A phenylalanine projected from a helix of the target, the RNase III domain of Ribonuclease 3 from Legionella pneumophila, beside a stretch of nonpolar surface edged with charged side chains. A 69-residue minibinder of three helices lay across this site. All structures here were modeled, so every effect on binding should be read as a prediction, not a measurement.

Target sequence: LERLCRRLNYHFNNIAYLKQALTHCSAGSDNYERFEFLGDSILSFVIANELFNRFPLHSEGQLSRLRSFLVKGEMLAEIAREIGLGDYLFLGQGELRSGGFRRTSILADALEAILAAIYLDGG

Starting binder sequence: MSEAVRELLQFFRDNPELHRESQETVSRMARKYAEIESLSDFGDFLFFMLLAKAVQLAAEADAEERAAQ

A model of the two together, with the target as the first chain:
Amino acid sequence: LERLCRRLNYHFNNIAYLKQALTHCSAGSDNYERFEFLGDSILSFVIANELFNRFPLHSEGQLSRLRSFLVKGEMLAEIAREIGLGDYLFLGQGELRSGGFRRTSILADALEAILAAIYLDGG
Amino acid sequence: MSEAVRELLQFFRDNPELHRESQETVSRMARKYAEIESLSDFGDFLFFMLLAKAVQLAAEADAEERAAQ
């Protein structure tokens, strides 16, 4: 997991948050689902805040459209693939056999859950 | 080329100043890693990666359309 933290550019004070964010529901009850719920809101806020500060002369409509492209599951999954997130997922045996480590929805959800894990760890 | 990427390309074509500013922002933010100590710092990093990918995908789609002419 230390290599993943370097790829995230974040050092966890409590690594248990990262481990939970990496756990698919097929692999356990302490999984990423509630983290993903929180992470969706955090992602939306974080990206909106960056767009607001970086593009002050553009309309809400322009920023809202750009945000929608940036936070799509497909885009999140692309970033998750670039950091090799699939290699660190905890998947149940059936999900692992079906290639869950490369599935777009799982990768996107886990990345959102990692955002929540970072928030819970250090805020 | 997915429909979402085609829509992104069209969005940048319809908003050329935002497109140029996005490209400039990606260039400015392209930096080697710094340690992240907060959600705000990770937010900057994630924003950079997402915006850079969007700019890249739009450029690839534009090149593909030109090659098909």

Each round compared a variant with the template, the best design up to that point.

The first round, L39→T in the binder loop before helix 3, was strongly favored by the calculation. Leucine had rested against target I42 and Y119, whereas threonine only grazed target N9. Elsewhere, binder D44 gained a salt bridge to target R54, and binder K53 and L57 reached target E78 and M75, although some other packing was lost. The smaller, polar residue may have let the loop and helix 3 settle differently. T39 entered the template.

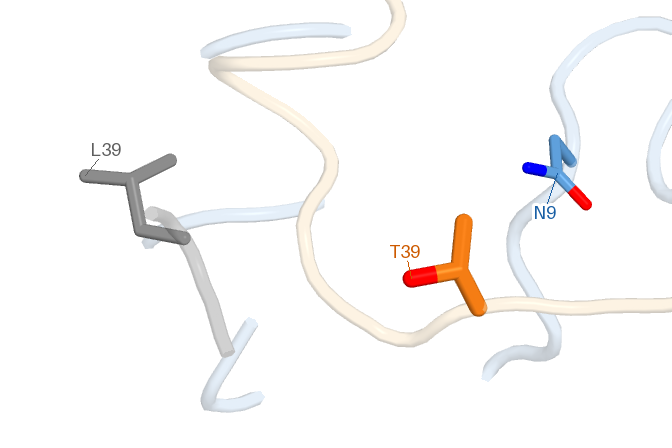
L39→T near target N9, with the old binder laid onto the new pose, the old side chain gray, the new one orange and the target residue blue. Here and below, any dashes link polar atoms that lie close in one sampled model; the discussion ignores those that don't recur across predictions.

Round 2 combined F11→S in helix 1 with E21→L in helix 2, and the calculation strongly disfavored the pair. Binder F11 had covered target Q62, R65, L66 and F69, while E21 had lain against target F55 and hydrogen-bonded to H58. The variant could not be placed reliably, leaving its contacts unknown. Losing either the broad aromatic face or the hydrogen-bond acceptor could have been responsible.

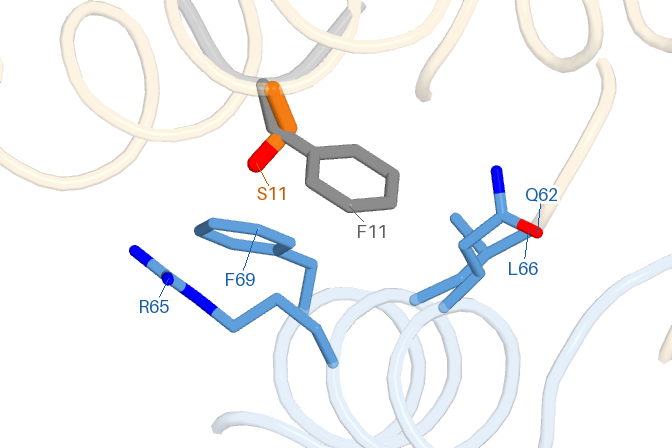
F11→S beside target Q62, R65, L66 and F69, with the variant laid onto the earlier pose.

The loop mutation S38→Y was favored in round 3. Serine had scarcely reached target N9, but tyrosine lay along R6, N9, Y10 and H11. Binder I36, E37 and T39 also gained backbone hydrogen bonds to target N9. The whole loop appeared better seated, although this did not show that only an aromatic ring would serve. Y38 was carried forward.

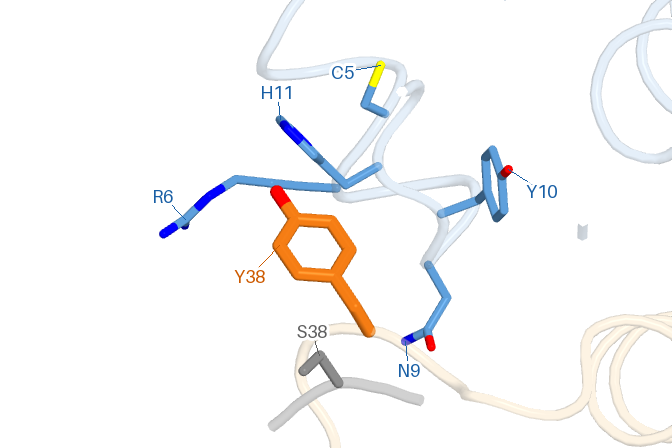
S38→Y with target C5, R6, N9, Y10 and H11.

In round 4, E7→D in helix 1 and L51→F in helix 3 together made no appreciable difference. The new ring reached target F55, L66 and L70, while the shortened acid left target F69. Binder F11 also lost its contact with F69, and binder I36 and E37 their bonds to target N9. Gains and losses may have canceled, and neither mutation was kept.

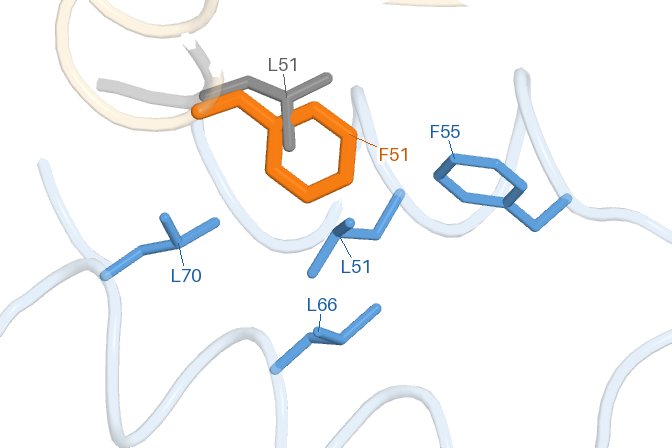
Binder L51→F among target L51, F55, L66 and L70.

The calculation disfavored L50→A, made in the middle of helix 3 in round 5. Leucine had touched target I47 and L70, and alanine retained only L70. Nearby, binder K53 lost target I79 and binder L57 lost target M75. A methyl group was probably too small to fill this nonpolar part of the interface, and leucine stayed.

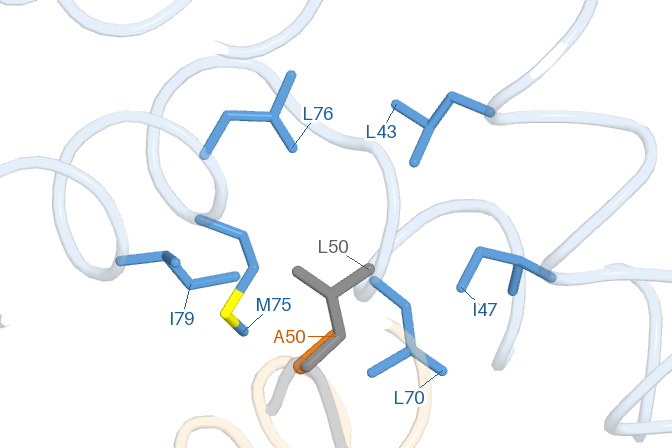
L50→A facing target L43, I47, L70, M75, L76 and I79.

One turn along the helix, K53→R proved neutral in round 6. Like lysine, arginine laid its long side chain across target M75, E78 and I79, but it lacked the salt bridge to E82. Added packing by binder F42, F47 and L50 may have compensated. The template kept lysine.

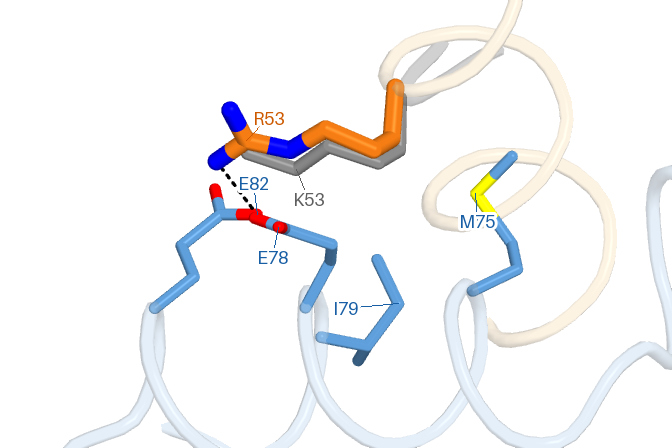
K53→R with target M75, E78, I79 and E82.

Round 7 paired E37→V in the loop with D44→I in helix 3 and was strongly disfavored. The binder acids had formed salt bridges with target R6 and R54, respectively, and their nonpolar replacements hardly met the target. Binder Y38 also came away from target R6, Y10 and H11. Branched hydrocarbon side chains seemed a poor match for these polar surroundings, though the cost could not be divided between them. Both were discarded.

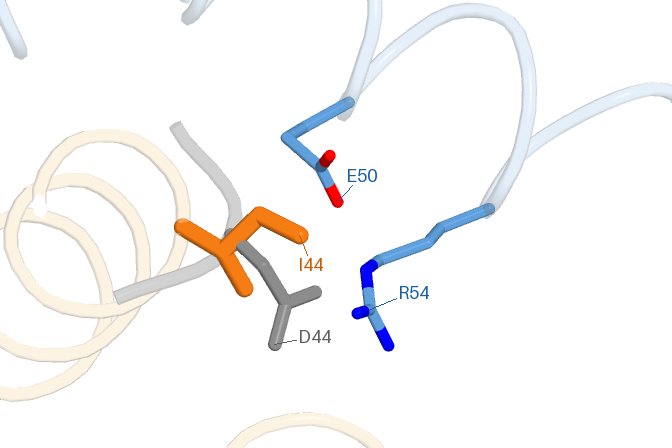
D44→I beside target E50 and R54.

The calculation was indifferent to F42→I, at the start of helix 3, in round 8. Phenylalanine had contacted target L115 and I118, whereas isoleucine reached only I118. The ring's contact with L115 was apparently dispensable, but with nothing gained the template stood.

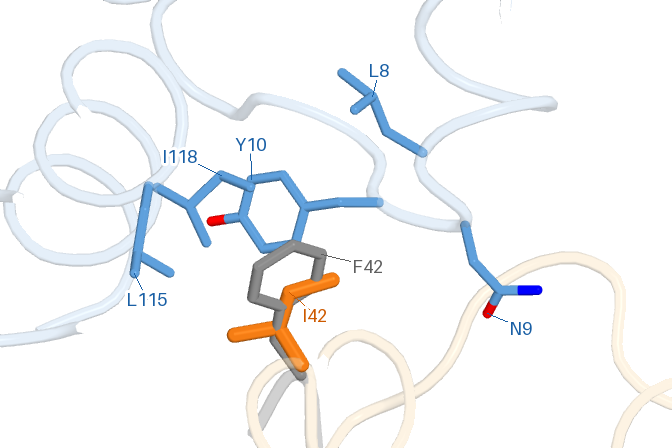
F42→I near target L8, N9, Y10, L115 and I118.

M29→Q in helix 2 and A54→R in helix 3, made together in round 9, were strongly disfavored by the calculation. Methionine had leaned on target R54, and alanine had sat just within reach of target L70 and M75. No dependable arrangement of the new complex emerged. A long, charged arginine may have crowded that nonpolar surface, but the loss of methionine could also have mattered. Neither mutation was retained.

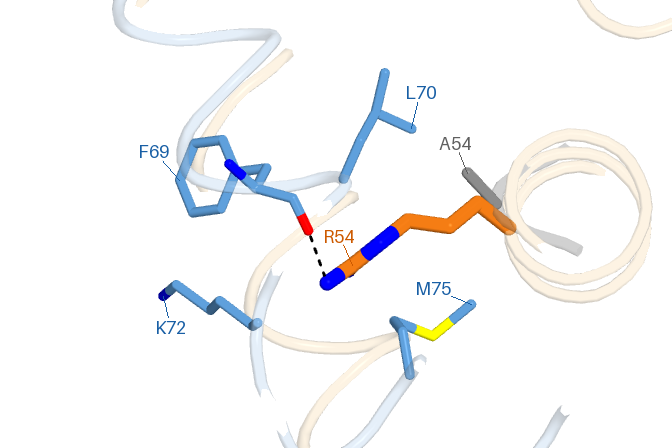
Binder A54→R with target F69, L70, K72 and M75.

Round 10 brought A4→T in helix 1 and F42→P in helix 3, a combination the calculation favored. Where alanine had made only glancing contact, threonine met target K72 and E74 and hydrogen-bonded to E74. Proline kept the contact with target I118 and exchanged L115 for G123, while binder F47 and L51 gained target L70 and binder L50 gained target L76. Proline is often well tolerated at the start of a helix, where its missing amide hydrogen costs little. Either mutation could have supplied the benefit, and both joined the template.

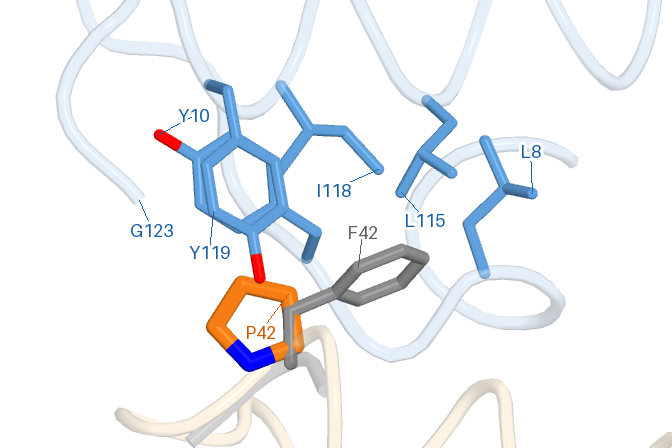
F42→P among target L8, Y10, L115, I118, Y119 and G123.

D44→E left the prediction essentially unchanged in round 11. Aspartate had bridged to target R54 while lying near the like charge of target E50. The longer glutamate kept the bridge and avoided that close approach, which suggested that the repulsion had been a small burden. It was not adopted.

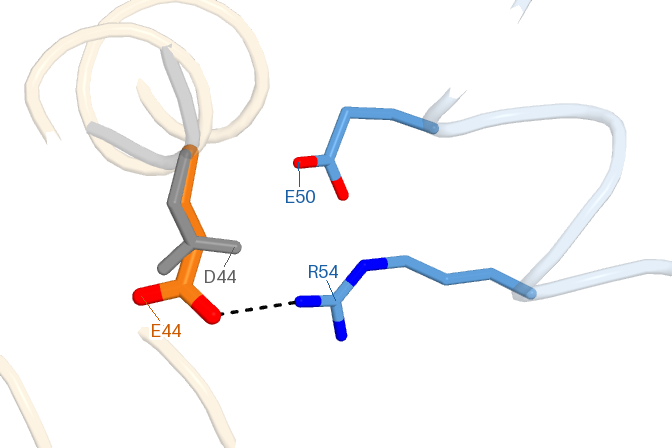
D44→E with target E50 and R54.

At the same position, D44→N was neither favored nor disfavored in round 12. The uncharged amide gave up the salt bridge to target R54 and instead hydrogen-bonded to target E50. With opposite charges so close together, the site seemed to offer a partner to several kinds of polar side chain. Aspartate remained.

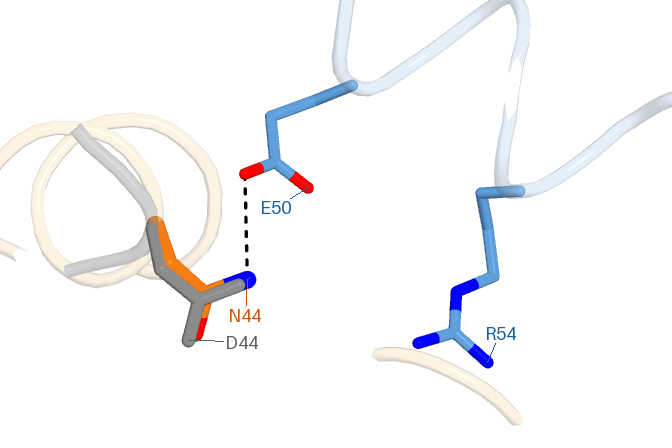
D44→N alongside target E50 and R54.

In round 13, Y38→D came out about level with the template. The ring's packing along target R6, N9, Y10 and H11 disappeared, as did hydrogen bonds from neighboring binder residues to N9, although aspartate made its own backbone bond there. The contacts did not explain why this cost so little. Tyrosine was kept, but it was evidently not the only workable residue.

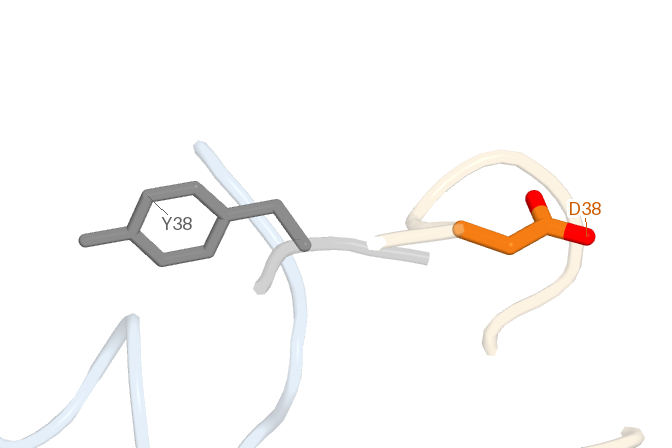
Y38→D, with the old binder laid onto the new pose.

Shortening an acid in helix 2 by E21→D had no clear effect in round 14. Aspartate still touched target F55 and hydrogen-bonded to H58, though it no longer packed against the histidine. Preserving the acceptor may have been sufficient. The template retained glutamate.

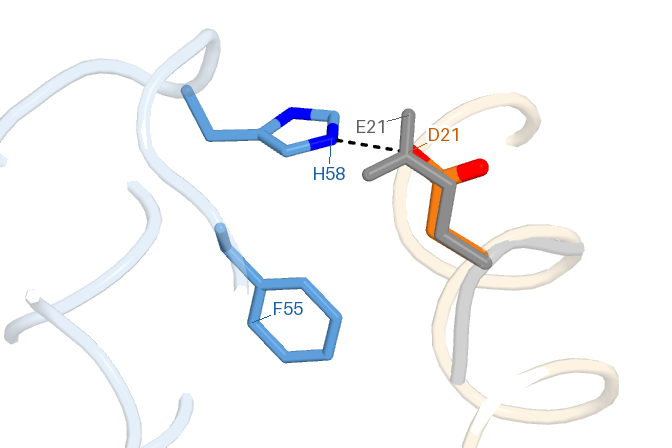
E21→D beside target F55 and H58.

Round 15 joined E37→P in the loop to L46→W in helix 3, and the calculation showed no preference. Leucine had touched target L43 and L115, while the larger tryptophan spread over L111, I114, L115 and I118. Proline surrendered the salt bridge to target R6, and the loop lost backbone bonds to target N9. Broader packing may have offset a looser loop, or both changes may have mattered little. Neither was carried forward.

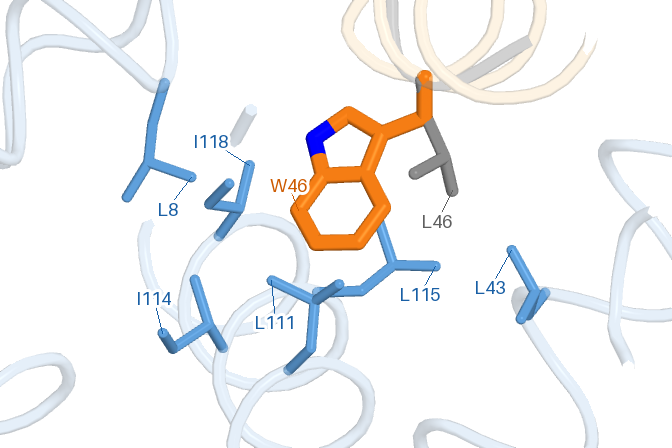
L46→W among target L8, L43, L111, I114, L115 and I118.

E37→D, on its own in round 16, was also neutral. The shorter acid lost both the salt bridge to target R6 and the backbone bond to N9, so these interactions appeared expendable. Their loss alone was therefore unlikely to explain round 7. Glutamate stayed in the template.

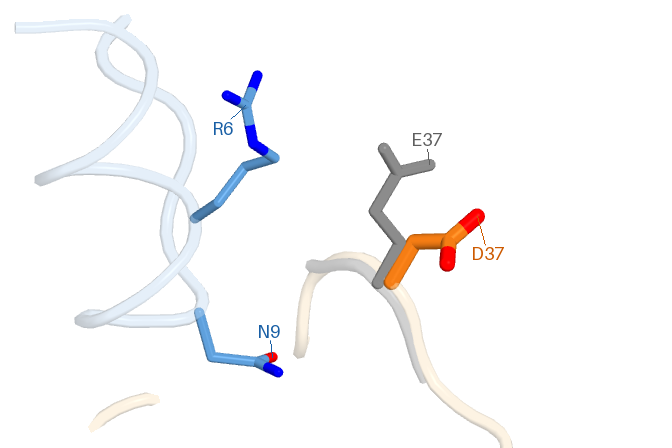
E37→D near target R6 and N9.

In round 17, the helix 1 mutation F12→L drew about even with the template. Phenylalanine had touched target L66, and leucine found no consistent partner. Binder F11 and L18 also covered L66, which may have made this contact redundant. The mutation was set aside.

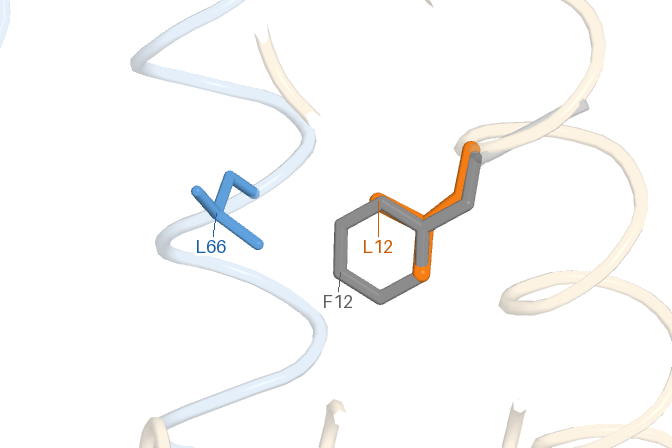
F12→L with target L66.

L18→A in helix 2 and F47→Y in helix 3 were strongly disfavored as a pair in round 18. Leucine had nestled among target F55, H58 and L66, whereas alanine merely brushed H58, and binder E21 lost its packing on that histidine too. Tyrosine preserved the phenylalanine's contacts with target I47, E50, L51 and R54 but lost L70. A gap left by alanine, a hydroxyl in nonpolar surroundings, or both could account for the result. The template was unchanged.

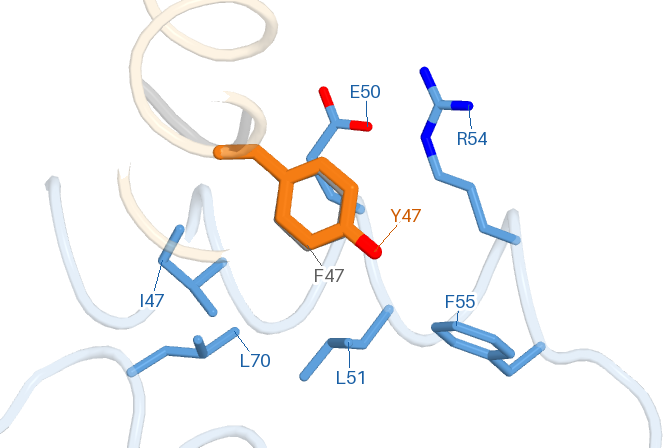
Binder F47→Y facing target I47, E50, L51, R54, F55 and L70.

The best design overall was thus the template from round 10, carrying A4→T, S38→Y, L39→T and F42→P. The calculation strongly favored it over the starting binder, and its interface was predicted with confidence.

Final binder sequence: MSETVRELLQFFRDNPELHRESQETVSRMARKYAEIEYTSDPGDFLFFMLLAKAVQLAAEADAEERAAQ

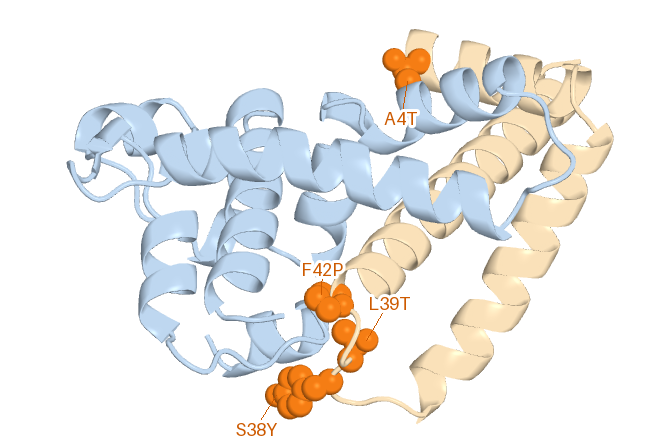
The whole final complex, with the target pale blue, the binder pale orange and the side chains that differ from the start as orange spheres.

Taken together, the predictions favored a binder that covered the target's nonpolar helical surface with substantial hydrophobic side chains. Binder L50, against target I47 and L70, was the clearest case because it was tested alone. Binder F11 over target L66 and F69, binder L18 beside target F55 and H58, and binder F47 against target I47 and L51 also appeared to carry the interface, though the evidence came from paired mutations. Binder positions 12 and 42 did not need an aromatic ring.

Around that core, the predictions favored threonine over leucine at binder position 39, next to target N9, and tyrosine over serine at 38, where aspartate did about as well as tyrosine. Threonine at 4, near target E74, and proline at 42 were favored together. Polar positions allowed some latitude: either acid at 21 or 37, an acid or asparagine at 44, and lysine or arginine at 53. The changes to avoid were trimming L50 to alanine and, as far as the paired rounds could show, shrinking F11 or L18, adding a hydroxyl to F47, replacing the interface acids with branched hydrophobic residues, or combining glutamine at 29 with a bulky, charged residue at 54.